# Changing an antibody Fv against ribosome-binding factor A

Our target was ribosome-binding factor A from Candidatus Terrybacteria: MDRAKIKKKERLISLLAEIGGSFVRFEVDPNAMVTVTRTELSDDSRTVKFLVSIFPKNKEREILARLNKKNSVFKNYLKAKTRMKFLPSAFFDLDRSWEVELKIGSIKI

We started from this antibody Fv: VH: EVQLVQSGAEVKKPGASVKVSCKASGYTFTDDFMYWVRQAPGQGLEWIGEIYPDTGGTNFNEKFKSRATLTVDTSTSTAYLELSSLRSEDTAVYYCARDFEYSYWGQGTLVTVSS VL: DIQMTQSPSSLSASVGDRVTITCKASQNIIGFLAWFQQKPGKAPKGLIYSVNSLQSGVPSRFSGSGSGTDFTLTISSLQPEDFATYYCQQDIRIPWTFGQGTKVEIK

The two are predicted to dock like this:
Amino acid sequence: MDRAKIKKKERLISLLAEIGGSFVRFEVDPNAMVTVTRTELSDDSRTVKFLVSIFPKNKEREILARLNKKNSVFKNYLKAKTRMKFLPSAFFDLDRSWEVELKIGSIKI
Amino acid sequence: EVQLVQSGAEVKKPGASVKVSCKASGYTFTDDFMYWVRQAPGQGLEWIGEIYPDTGGTNFNEKFKSRATLTVDTSTSTAYLELSSLRSEDTAVYYCARDFEYSYWGQGTLVTVSS
Amino acid sequence: DIQMTQSPSSLSASVGDRVTITCKASQNIIGFLAWFQQKPGKAPKGLIYSVNSLQSGVPSRFSGSGSGTDFTLTISSLQPEDFATYYCQQDIRIPWTFGQGTKVEIK
């Protein structure tokens, strides 16, 4: 992949991360905080995966379930915010990278 | 096939409580929110609240929050709505519905509040 | 609370007619909009979610459009089984609110 294509993909991922971050603010539970921490775009750019952090921890499953049922609304939201020709489908999953880093740090000691 | 089967019709006096059940089958009960919606005779639809059976987490329409209790029994795949301090304006058909975009609603439970 | 206002409240139409029902939100709801059909004595049935996505098994004569605050349900060629009451609903902010309904009757 040449440098121009890599730069275009990186700019698209940045844009999607910003829009995904705004989208999760529509979470209806007033006692929950949802943050997009990482954004991954598939090689064919048809699928965007948002890795999220959810607080408190005991709400993770229900909020993640709600987010993933609203992926069709995400396409409409993206269409309203951008002029993209092709709109990717969204998927949401928990960002567990901090849990992995904590476990690796303990072992290294 | 997904089914939501509700308890039978109830007649209550003002000030009483009612508990409506909704037994789910044909899907994993803990995977989806369960909604409660009511419809007064000849009227539109009014959302009461929701429960996530896996966690017991709830969200309510503030109009009902002080009088409504949502619970589940995961061992029987049954959701419950309890509405207390009943008034005549609470006369309605009460529906449970599997979350969302899904087309699965219970058959409805008529609750009549009359003196 | 976000108010959802439907127009018209009722209409009379013949089989084969094109029917258009509008729904207006009191605030921007983006695309958090669904449509339901209810026949007398029956529970509501989901038709459309996310403005324009048809529920499984819903005939293609049903379509939805709109954004922001103004939304439309269209039935391109009304069939006998389509005589019912139709509701829009927003699910951007709790309480989730419904429009007052539009009754579609036989002319």

All structures and outcomes here came from computational prediction, and none was confirmed by experiment.

## Step 1: H:E101D

We began in CDR-H3 with H:E101D, which ranked about level with the start. (H: and L: mark the heavy and light chains, each numbered sequentially; target residues have no prefix.) The glutamate had only grazed K69, and the shorter aspartate made no lasting contact, so there was probably little to lose. The start remained our working design.

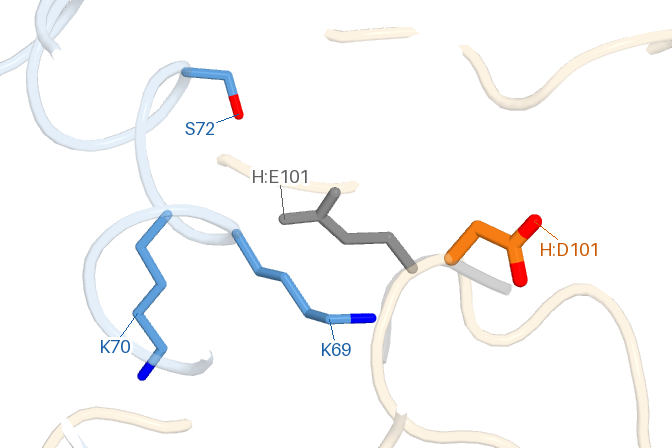
H:E101D near target K69, K70 and S72, with the old side chain gray, the new one orange and target residues blue. Only one of the repeated predictions is pictured each time, with dashes for its possible hydrogen bonds; only those that persist from model to model count as bonds in the text.

## Step 2: L:F32W

L:F32W, in CDR-L1, gave a poorer predicted binder. The phenylalanine had nestled among F23, F26, K70 and V73, whereas the tryptophan variant could not be placed reliably. Perhaps the double ring was too bulky for that space. We kept phenylalanine.

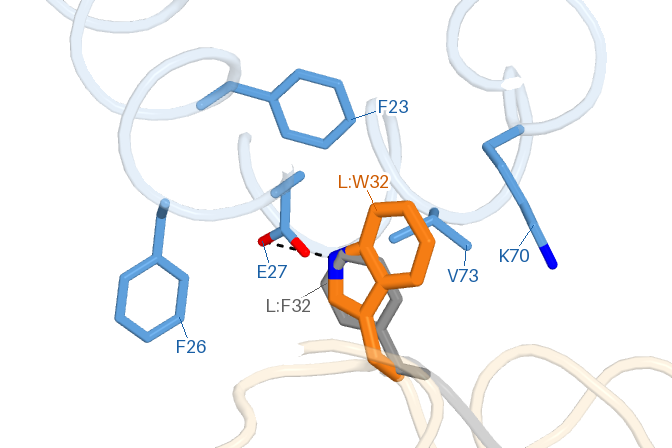
L:F32W among target F23, F26, E27, K70 and V73.

## Step 3: H:F33M

Over in CDR-H1, H:F33M ranked far worse and was dropped. The ring had rested against E62 and R66, and with methionine the binding arrangement became uncertain. Remember that charged side chains have hydrocarbon stems, which a flat ring may cover better than a flexible chain does.

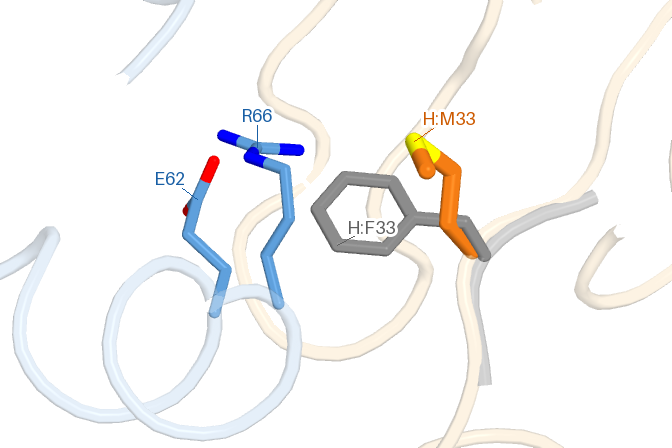
H:F33M laid onto the earlier design's pose, beside target E62 and R66.

## Step 4: L:I92L

With L:I92L, in CDR-L3, the ranking hardly moved. Both isomers leaned on F26. Elsewhere, H:Y52 lost touch with R61 and L:S50 lost a hydrogen bond to S72, apparently at little cost. Isoleucine stayed.

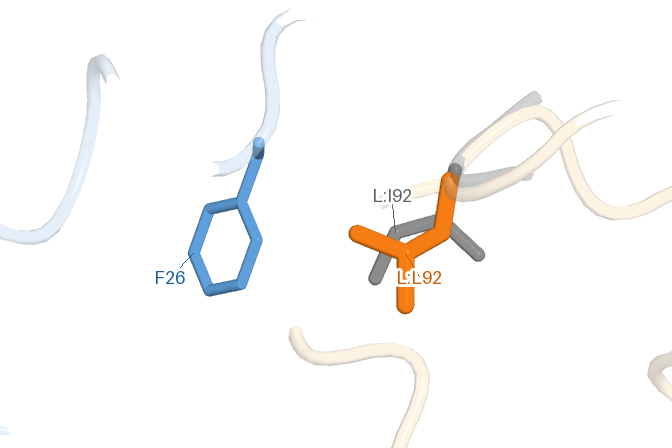
L:I92L next to target F26.

## Step 5: L:G31R

Back in CDR-L1, L:G31R was predicted to weaken binding greatly. Glycine had just brushed V73, and arginine left us without a trustworthy pose. A long, positively charged side chain may have been a poor match for the surface there. We did not keep it.

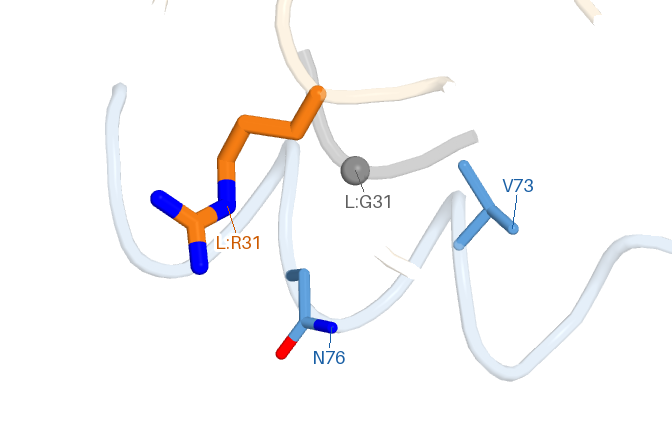
L:G31R with target V73 and N76.

## Step 6: L:F32M

L:F32M left predicted binding essentially unchanged. Methionine still reached F23 and V73, though it gave up the ring's packing with F26 and K70. Set beside the tryptophan result, this suggested that a slimmer hydrophobic group was easier to accommodate than a larger one. The working design retained phenylalanine.

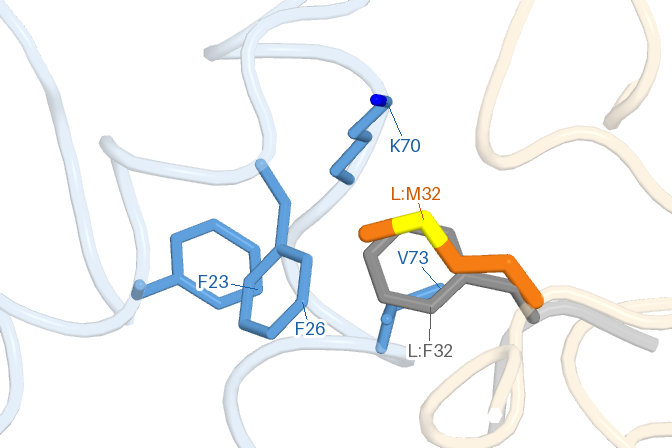
L:F32M amid target F23, F26, K70 and V73.

## Step 7: H:F33I

Next came H:F33I, a far poorer predicted binder. Where phenylalanine had covered E62 and R66, isoleucine yielded no dependable placement. Two nonaromatic replacements had now fared badly, so hydrophobicity alone seemed insufficient, and the ring stayed.

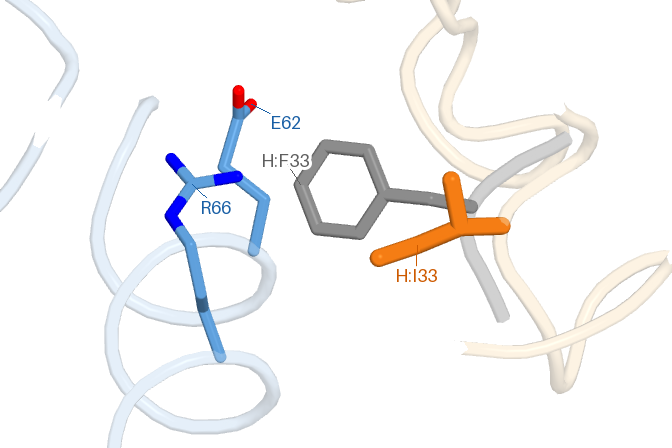
H:F33I superimposed on the earlier design's pose, with target E62 and R66.

## Step 8: L:G31F

L:G31F ranked far better. Glycine had scarcely met V73, but phenylalanine lay against N76, Y77 and A80, plausibly burying a stretch of helix that had been left uncovered.

The neighbours adjusted too. Framework residue L:Y49 settled against S72, and L:S50 exchanged its earlier S72 hydrogen bond for bonds to the backbone of S72 and V73, while L:F32 lost its packing with F23. This became the working design.

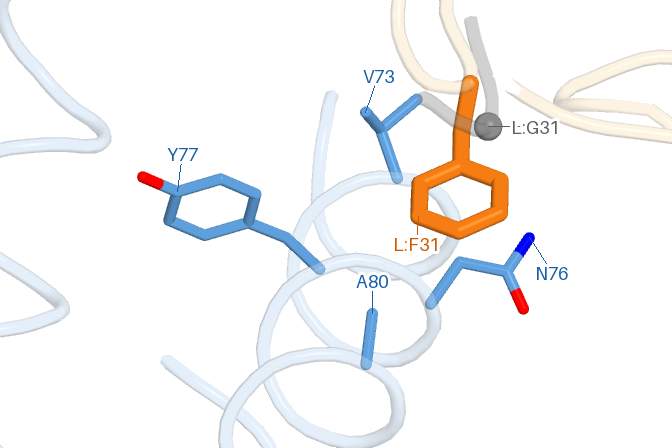
L:G31F alongside target V73, N76, Y77 and A80.

## Step 9: L:F31D

At the same position, L:F31D was predicted to weaken binding sharply. With the ring gone from N76, Y77 and A80, the complex could no longer be modelled with confidence. Aspartate is short and costly to strip of water, which probably suited this largely nonpolar patch badly. Phenylalanine remained.

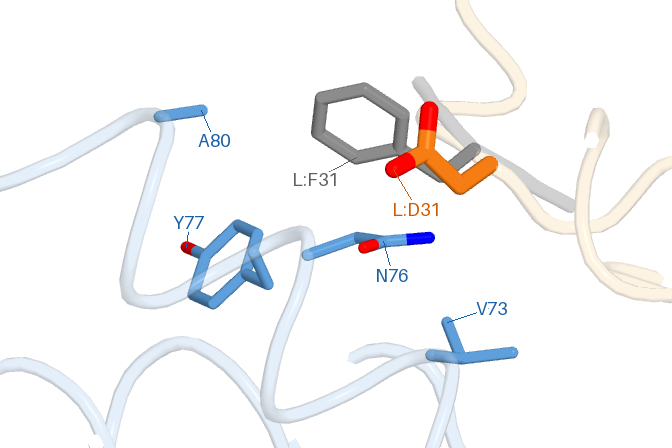
L:F31D alongside target V73, N76, Y77 and A80.

## Step 10: L:D91E

In CDR-L3, L:D91E ranked about the same as the working design. Aspartate had formed a salt bridge with K70, while the longer glutamate made only glancing contact with it. The bridge may therefore have contributed little overall. We stayed with aspartate.

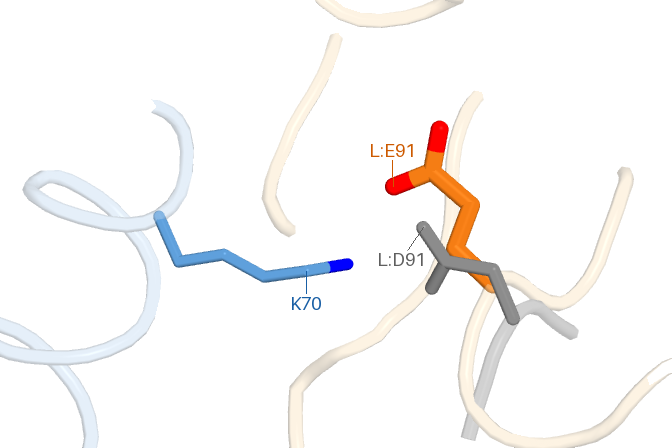
L:D91E near target K70.

## Step 11: L:W96F

L:W96F, also in CDR-L3, produced a better predicted binder and was carried forward. Both rings sat against V28, so the contacts did not explain the gain. An easier fit for the smaller ring was one possibility.

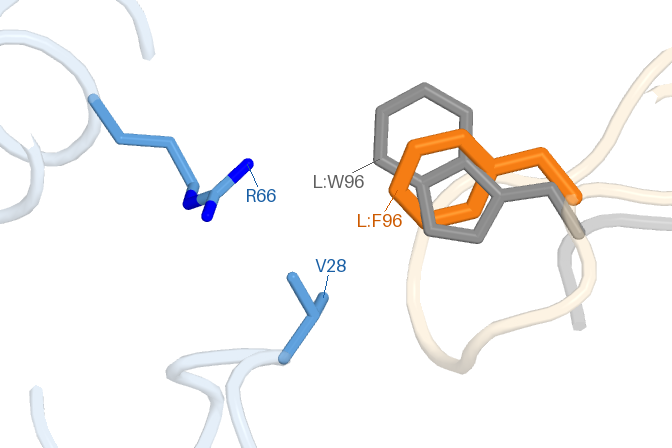
L:W96F with target V28 and R66.

## Step 12: L:D91Q

L:D91Q made no real difference to the ranking. Neutral glutamine gave up the K70 salt bridge and merely skimmed V28. As with glutamate, the bridge looked dispensable, perhaps because pairing charges repays little more than the cost of desolvating them. The change was not adopted.

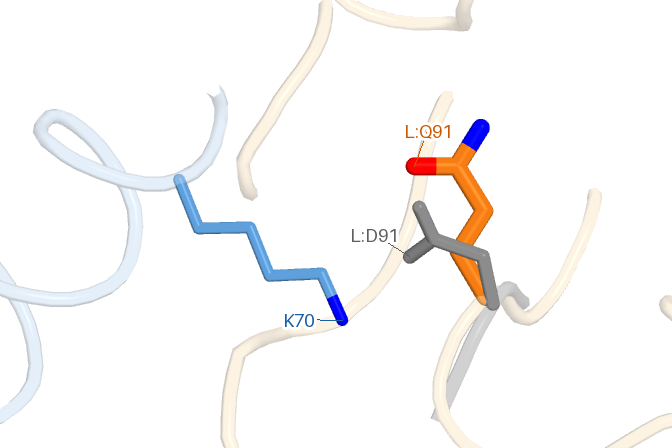
L:D91Q beside target K70.

## Step 13: H:N59Q

In CDR-H2, H:N59Q gave a comparable predicted binder. Asparagine had been on the fringe of D29, P30 and R66, whereas glutamine pressed against D29 and hydrogen-bonded to it. Notice that an added hydrogen bond brought no clear gain, possibly because it only replaced one to water. Asparagine stayed.

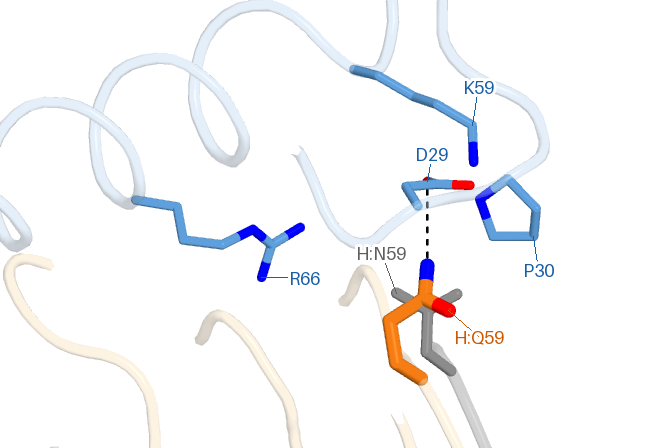
H:N59Q near target D29, P30, K59 and R66.

## Step 14: L:I94W

L:I94W, in CDR-L3, was predicted to strengthen binding. Isoleucine had rested on V28 alone, while tryptophan spread across V28, D29 and P30. Broader coverage of this target loop seemingly outweighed the loss of packing between L:I92 and F26. Tryptophan joined the working design.

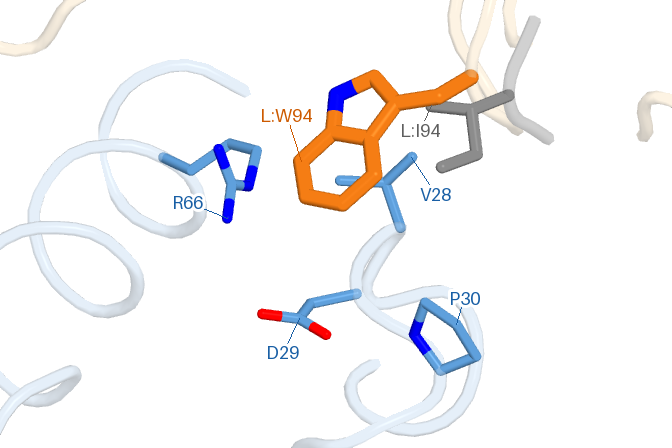
L:I94W with target V28, D29, P30 and R66.

## Step 15: L:F31M

L:F31M, in CDR-L1, ranked worse. Methionine held on to N76 but lost Y77 and A80, and H:Y52 no longer lay against R61. A flexible hydrophobic chain appeared to be only a partial substitute for the ring, so we kept phenylalanine.

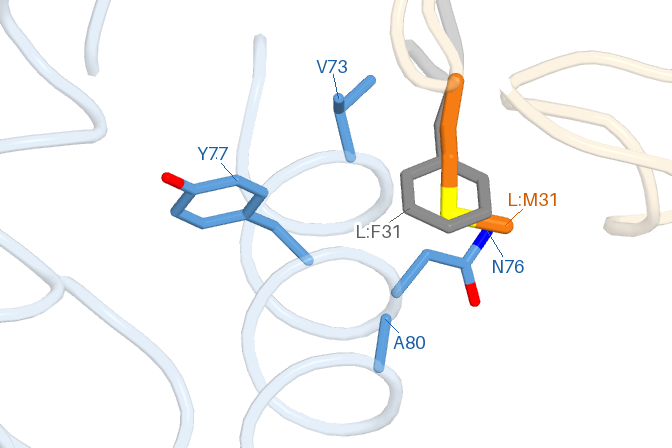
L:F31M alongside target V73, N76, Y77 and A80.

## Step 16: L:S53G

Predicted binding held steady with L:S53G, in CDR-L2. Serine had made marginal contact with S72, and glycine had no persistent partner, as one might expect at the rim of an interface. The working design stood.

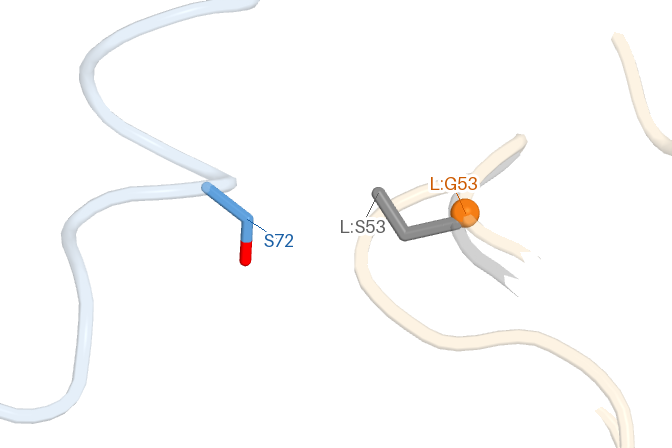
L:S53G near target S72.

## What the predictions favored

The best design carried L:G31F, L:I94W and L:W96F, and it ranked far better than the start, with a confidently predicted interface.

Its sequence was: VH: EVQLVQSGAEVKKPGASVKVSCKASGYTFTDDFMYWVRQAPGQGLEWIGEIYPDTGGTNFNEKFKSRATLTVDTSTSTAYLELSSLRSEDTAVYYCARDFEYSYWGQGTLVTVSS VL: DIQMTQSPSSLSASVGDRVTITCKASQNIIFFLAWFQQKPGKAPKGLIYSVNSLQSGVPSRFSGSGSGTDFTLTISSLQPEDFATYYCQQDIRWPFTFGQGTKVEIK

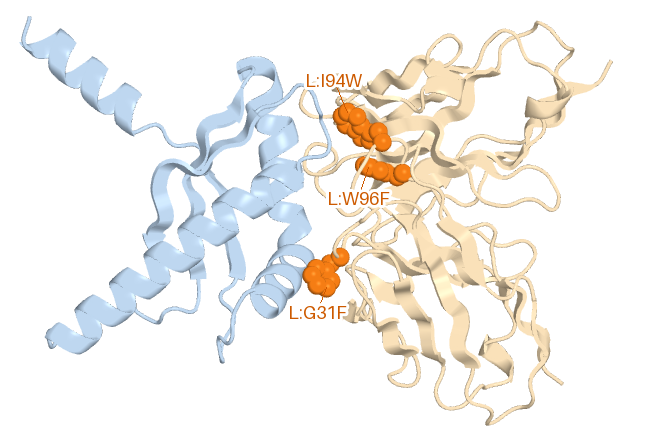
The whole final complex, with the target pale blue, the binder pale orange and the side chains that differ from the start as orange spheres.

So what did this target want? The predictions favored aromatic rings sized to their sites. Position L:31 did best with phenylalanine against N76, Y77 and A80, and H:33 with phenylalanine against E62 and R66. At the target loop around V28, the preference was for tryptophan at L:94 but the smaller phenylalanine at L:96. Position L:32 accepted either phenylalanine or methionine beside V73.

Around these, the modelled interface retained salt bridges from H:D32 to K69, H:E50 to R66 and H:D54 to R61, along with packing by H:Y52 and L:I30 and hydrogen bonds from H:T55 and L:S50. None of those positions was varied, so their importance remained untested. The changes tried at H:59, H:101, L:53, L:91 and L:92 mattered little.

The predictions argued against methionine at L:31 and tryptophan at L:32, and most strongly against arginine or aspartate at L:31 and methionine or isoleucine in place of the ring at H:33.